Fitting a minibinder to a ricin B lectin domain

This site, on a ricin B lectin domain-containing protein from Bacteroidota, posed a problem of mixed chemistry. Charged and hydrophobic side chains lay close together, mostly on loops, and a 94-residue minibinder had to accommodate both.

Target: MIFFSLSYCKKEGAGPENEIEDTTVDVTLANPPILRTPYPVIHLADNLDEQDQLGYCIDTRGRGFNEELHAHSCKARGGDVQFFFNKETLQICSVEFTGYCIEMPGGASKGMSLRLFESDTSSSDQKFVYNEDSGEFVPEENLTLCLAVGETSAAAGIYMSRSLTLELSSETDVKLKQWVIHE

Starting binder: MSIKEYFEEIEKNIEDIPEDIRRDFLDFLEELKLDIEEGKFNDKKLKILVFLIGHLMKIAPDYKPVFRLIKKLMEKALGKPVKYPGGFGEEDEQ

The two are predicted to dock like this:
């Protein structure tokens, strides 16, 4: 299957000197997960060469309610690994914990961990723009940042886990910041 | 002997295992159950499940009878022999 996805033609050159400058992003080169998780779900486009091929989903840590978030293998048992993006409110919200959405505490900044918090549709700390061309979630208040997973994985039971943070888009590998939304 | 009976027997055998480890077995069983129920259990999916078994054996090395039951369950569902990492269970099958 041969597929090109990109007309990224307006490279102003003033932005990041990284992959955007002369690079064509080709989502068909991603090695996608074999997804078993029920919808809705938000997962990385690439499984990051994990041998289990389960990929990474946005998830709450542990069991039960927890404000702490990470990227976790997209496990077959749904629940805490299920998130959705509300295009009207620009929030990324939990399926399991109704009325809770991802928040950037105190405003978006590089290196920040995210938390699960009560939905507030007026809060700029809960607003993301999903860039359909790049697959990035970008804080509405700071367009230089993106939602990304960490470069290293750790064991989480039989599964894998990676950090979930805001990072400079220009400094972040495409495979760590490119998300797919299933509704 | 049936797929359901294997699941029930495995769940019975992990009933008294410490909860964090028991959850790891249950997570694996859920992965397997969904593959079987959806008619998608094949060699490609077996590769993934055997990799997960490898993780589970590192977490819980002392539960050999449970790993044997899981192996038999997968063999029943797949209709052919299953090999675990490191040759686990090969001497026990003979």
């Amino acid at each position: 299957m041969i597929f090109f996805s990109l007309s990224y033609c307006k490279k102003e050159g003033a932005g990041p000197e990284n992959e955007i400058e002369d690079t064509t992003v080709d989502v068909t080169l991603a090695n996608p997960p074999i997804l078993r998780t029920p919808y809705p779900v938000i997962h990385l486009a690439d499984n990051l060469d994990e041998q289990d091929q389960l990929g990474y989903c946005i998830d709450t840590r542990g069991r039960g309610f927890n404000e702490e978030l990470h990227a976790h293998s997209c496990k077959a048992r749904g629940g805490d690994v299920q998130f959705f993006f509300n295009k009207e409110t620009l929030q990324i919200c939990s399926v399991e914990f109704t009325g809770y959405c991802i928040e950037m505490p105190g405003g978006a900044s590089k290196g920040m961990s995210l938390r699960l918090f009560e939905s507030d549709t007026s809060s700029s700390d809960q607003k993301f723009v999903y860039n359909e061309d790049s697959g990035e979630f970008v804080p509405e208040e700071n367009l230089t940042l993106c939602l990304a997973v960490g470069e290293t994985s750790a064991a989480a039971g039989i599964y894998m886990s990676r950090s979930l943070t805001l990072e400079l888009s220009s400094e972040t590998d495409v495979k760590l910041k490119q998300w797919v939304i299933h509704e | 002997m049936s797929i359901k009976e294997y699941f029930e027997e495995i769940e019975k055998n992990i009933e008294d295992i410490p909860e964090d480890i028991r959850r790891d077995f249950l997570d694996f069983l859920e992965e397997l159950k969904l593959d079987i129920e959806e008619g998608k259990f094949n060699d490609k999916k077996l590769k993934i499940l055997v990799f997960l078994i490898g993780h589970l054996m590192k977490i819980a090395p002392d539960y050999k009878p449970v790993f044997r039951l899981i192996k038999k369950l997968m063999e029943k569902a797949l209709g052919k022999p299953v090999k675990y990492p490191g040759g686990f269970g090969e001497e026990d099958e003979q």

The binder's second helix faced target Arg36, Arg63, Ala76 and Tyr159, while its third ran from target Ile34 to Ile158. All structures and binding effects described here were computed, not measured. Each round mutated the best design so far, called the template.

Round 1 combined Lys44→Met and Ile48→Lys in helix 3. Both original residues touched target Ile34, and Ile48 also met target Asp52, Gln53 and Leu54. The variant ranked worse and was dropped. The binder shifted, Met44 found no stable partner, and Lys48 kept only Asp52. Lost hydrophobic packing may have been responsible, though the mutations were not separated.

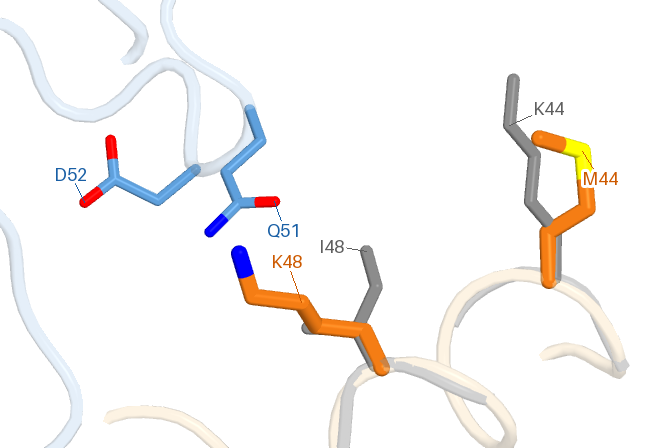
Ile48→Lys and Lys44→Met near target Gln51 and Asp52, with the old binder overlaid on the new pose, old side chains gray, new ones orange and target residues blue. These views use one predicted model apiece and draw its polar contacts as dashes; the text goes by what most predictions agree on, which may be fewer bonds.

Round 2 made Arg23→Trp in helix 2, where the arginine lay against target Arg63. Computed binding went up, and this became the template. Trp23 contacted target Arg63 and Arg77, and binder Asp24 gained a salt bridge to Arg63. In this setting, exchanging a repelling charge for an aromatic face plausibly suited the target's arginines.

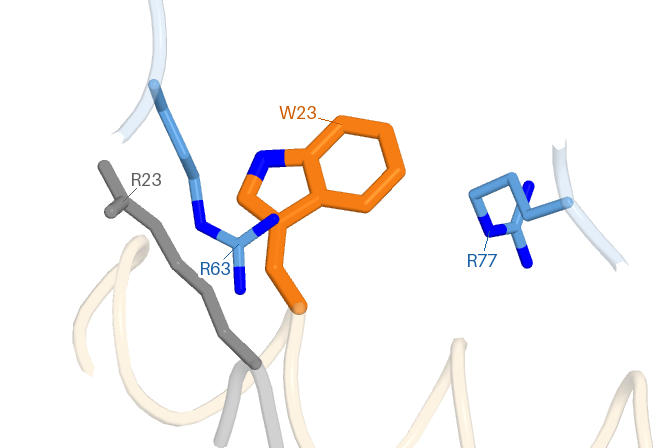
Arg23→Trp beside target Arg63 and Arg77.

Round 3 tested Asp24→Asn, removing the charge that paired with target Arg63. The ranking hardly moved, so the template stayed. Asn24 rested on target Ile158 instead, perhaps a roughly even trade.

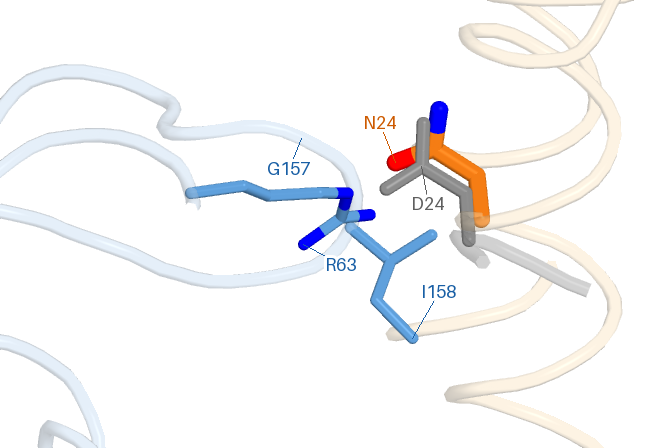
Asp24→Asn with target Arg63, Gly157 and Ile158.

Round 4 paired Ile48→Ser with Leu52→Arg in helix 3. Ile48 had touched target Asp52 and Gln53, and Leu52 target Ile158. A large predicted loss ruled the pair out. Ser48 hydrogen-bonded to the backbone of target Gln51 and Arg52 still reached Ile158, but these polar groups probably replaced hydrophobic surface poorly.

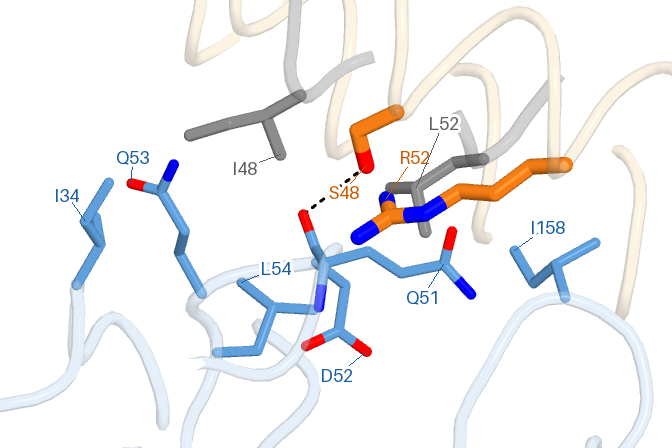
Ile48→Ser and Leu52→Arg among target Gln51, Asp52, Gln53 and Ile158.

Round 5 introduced Leu34→Ile in helix 2 and Leu56→Ile in helix 3, where the leucines met target Arg36 and Ile158, respectively. Predicted binding was about the same, and neither mutation was kept. Ile34 leaned on target Ala76 and Ile56 stayed on Ile158, suggesting that similar hydrophobic bulk sufficed.

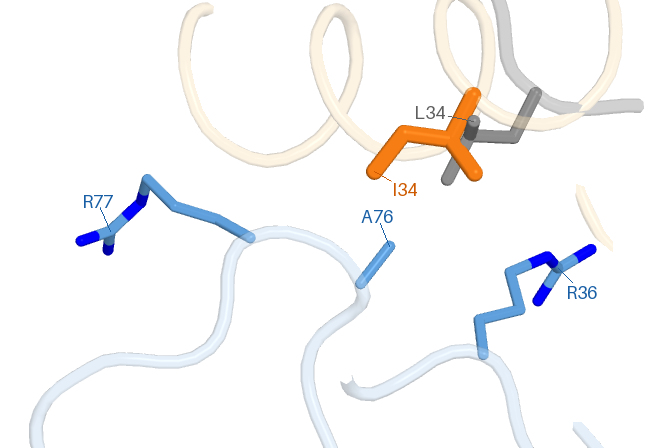
Leu34→Ile near target Arg36, Ala76 and Arg77.

In round 6, Leu52→Tyr changed a side chain resting on target Ile158. The variant was a much poorer predicted binder and was discarded. Tyr52 touched target Gly157 as well as Ile158, but binder Glu31 lost its packing against target Ala76. The larger, more polar side chain may have disturbed the seating of the helices.

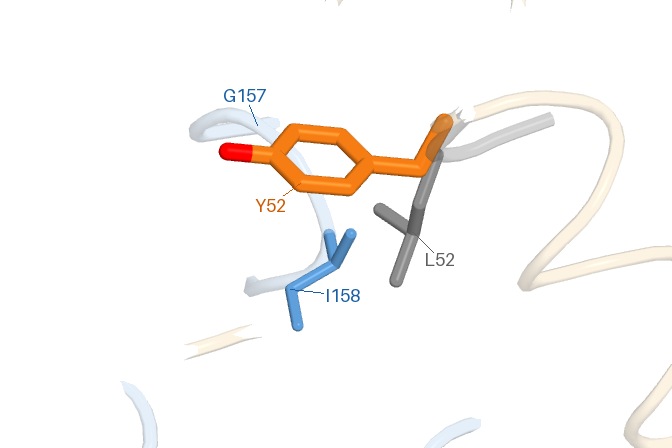
Leu52→Tyr by target Gly157 and Ile158, with the old binder overlaid on the new pose.

Round 7 tried Glu31→Met in helix 2. The glutamate formed a salt bridge with target Arg36 and hydrogen bonds to target Tyr159 and the Ala76 backbone. Computed binding went down, so Glu31 remained. Met31 lay against target Arg36 and Leu54, which apparently could not make up for the carboxylate's polar bonds.

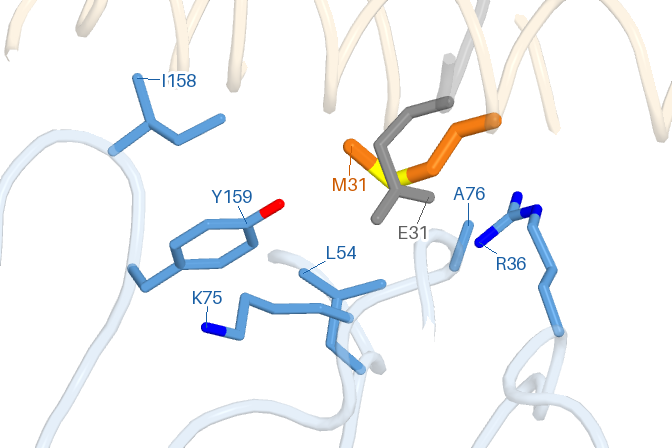
Glu31→Met among target Arg36, Leu54, Ala76 and Tyr159.

Round 8 made Glu38→Gln at a helix 2 position that only grazed target Arg36. The variant ranked level with the template, which was retained. Gln38 made no lasting contact, and there seemed to be little here to lose.

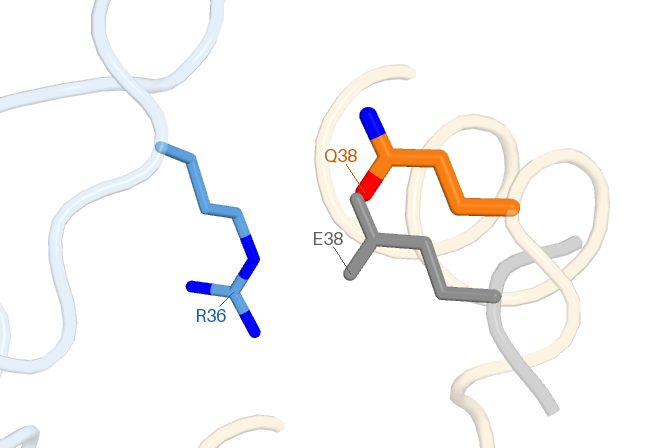
Glu38→Gln beside target Arg36.

Round 9 tested Lys45→Arg in helix 3, where the lysine touched target Ile34 and sat near target Arg36. This gave a predicted gain and a new template. Arg45 packed against Arg36, as did Lys40 from a binder loop. The like charges remained close, but the flat guanidinium groups of arginines can stack, which may explain the preference.

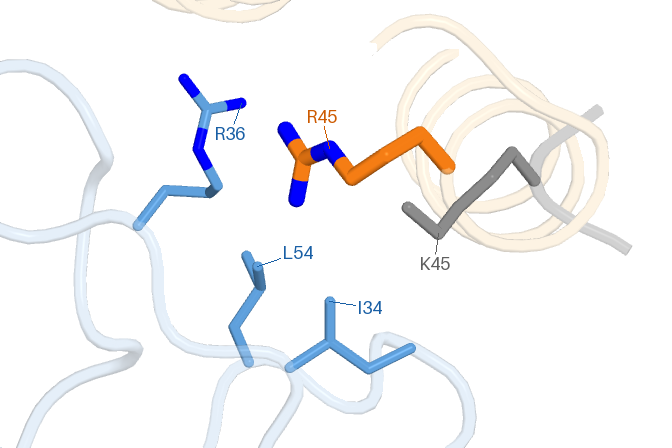
Lys45→Arg with target Ile34, Arg36 and Leu54.

In round 10, Glu38→Leu replaced a glutamate that now formed a salt bridge with target Arg36. Computed binding fell sharply, and the mutation was rejected. Leu38 scarcely reached Arg36, and binder Lys40 lost its contact there. Glutamine had been tolerated earlier, so either polarity was enough or the charge mattered more once Arg45 was present.

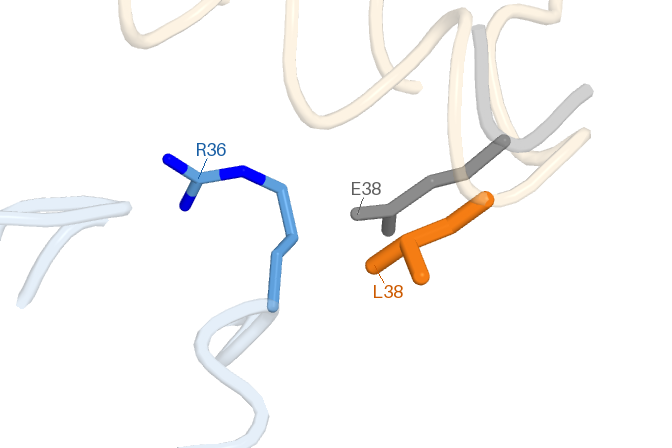
Glu38→Leu beside target Arg36.

Round 11 combined Leu34→Asp and Leu56→Phe. Leu34 had lain against target Ala76 and Arg77, and Leu56 against target Ile158. The pair ranked far worse and was set aside. Asp34 only brushed target Arg36 and Ala76, while Phe56 stayed on Ile158. Either lost packing at position 34 or crowding at 56 could have contributed.

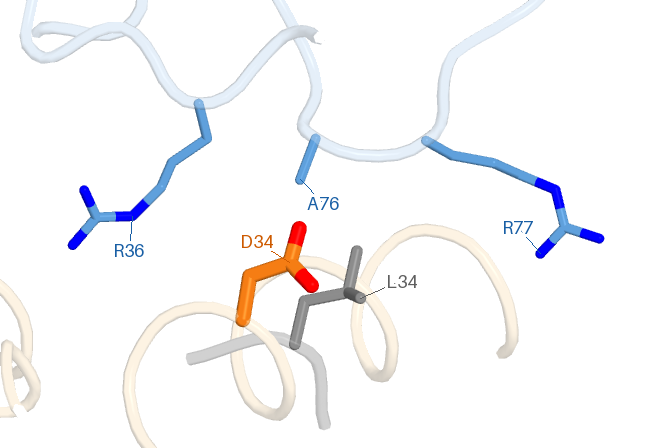
Leu34→Asp near target Arg36, Ala76 and Arg77.

Round 12 made Ile59→Ser in helix 3, where the isoleucine touched target Gly157. Predicted affinity was essentially unchanged, and the template stood. Ser59 had no consistent partner, suggesting that this contact was dispensable.

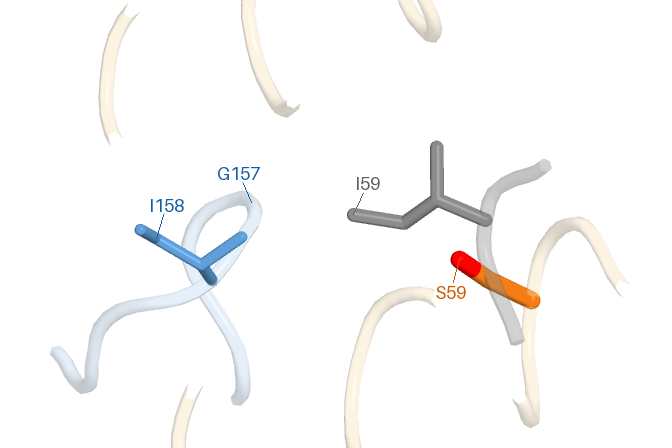
Ile59→Ser by target Gly157 and Ile158.

Round 13 joined Glu31→Arg with Arg45→Phe. Glu31 had hydrogen-bonded to target Ala76 and Tyr159, while Arg45 lay against target Arg36. The pair was expected to reduce affinity greatly and was not kept. Arg31 bonded to the backbone of target Ile34 and pressed against Arg36, and Phe45 touched Ile34. The lost glutamate bonds and the lost arginine packing were both plausible causes.

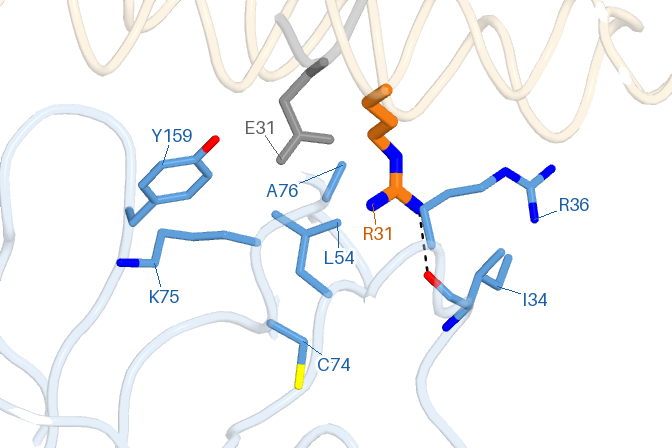
Glu31→Arg among target Ile34, Arg36, Leu54, Ala76 and Tyr159.

Round 14 paired Trp23→Arg with Asp24→Asn. Trp23 rested on target Arg63, while Asp24 by now only skimmed target Arg63, Gly157 and Ile158. The variant was a better predicted binder and became the template. Asn24 packed against Ile158 and hydrogen-bonded to its backbone, while Arg23 again faced the like charge of Arg63. With no salt bridge left to give up at position 24, the new bond may have been a net benefit. Still, neither mutation was isolated on this template, and the contacts did not explain why Arg23 was now acceptable.

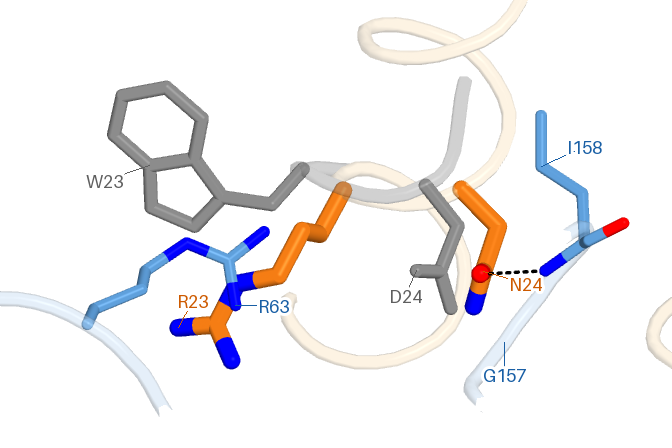
Trp23→Arg and Asp24→Asn with target Arg63, Gly157 and Ile158.

Round 15 tested Ile48→Arg, where the isoleucine nestled among target Ile34, Asp52, Gln53 and Leu54. The predicted loss was large, so Ile48 stayed. Arg48 kept only Asp52 of those partners and brought positive charge near target Arg36. In line with the lysine and serine variants, this suggested a need for hydrophobic packing here.

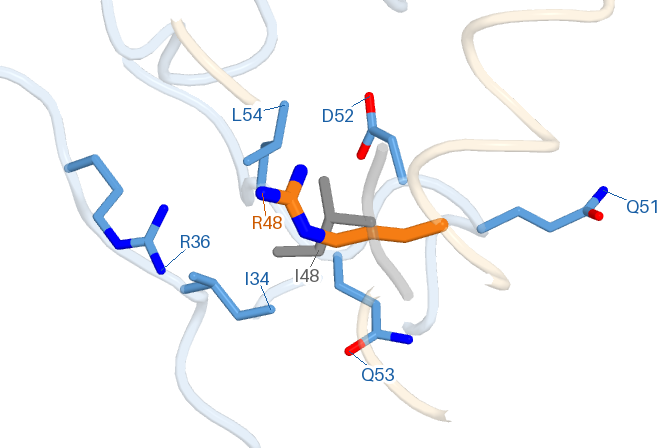
Ile48→Arg among target Ile34, Arg36, Asp52, Gln53 and Leu54.

The best design overall came from round 14 and ranked far better than the start. Because position 23 had returned to arginine, it differed only by Asp24→Asn and Lys45→Arg.

Final binder: MSIKEYFEEIEKNIEDIPEDIRRNFLDFLEELKLDIEEGKFNDKRLKILVFLIGHLMKIAPDYKPVFRLIKKLMEKALGKPVKYPGGFGEEDEQ

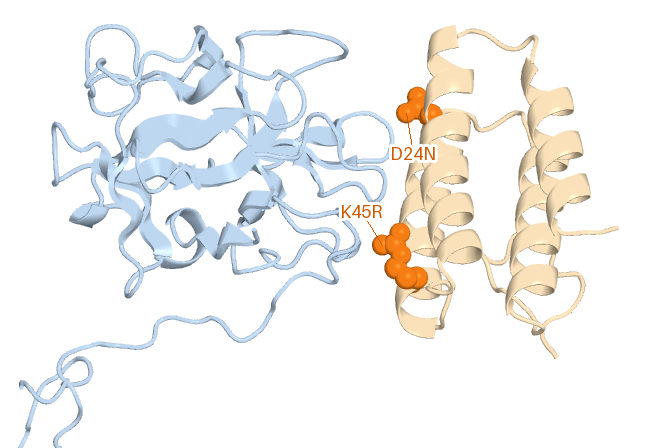
The final complex, with the target pale blue, the binder pale orange and side chains that differ from the start as orange spheres.

The predictions favored a binder with aliphatic side chains at positions 48 and 52, covering target Ile34, Leu54 and Ile158, and glutamate at 31, bonding to target Tyr159 and the Ala76 backbone. Around target Arg36, they preferred arginine at binder position 45 and a polar residue, here glutamate, at 38. Binder Asn24 suited the target Ile158 backbone in the company of Arg23 and Arg45. Positions 34 and 56 accepted isoleucine, and 59 tolerated serine. The predictions argued against positive charge at 48, tyrosine at 52, leucine at 38, removal of the carboxylate at 31, and aspartate at 34 combined with phenylalanine at 56.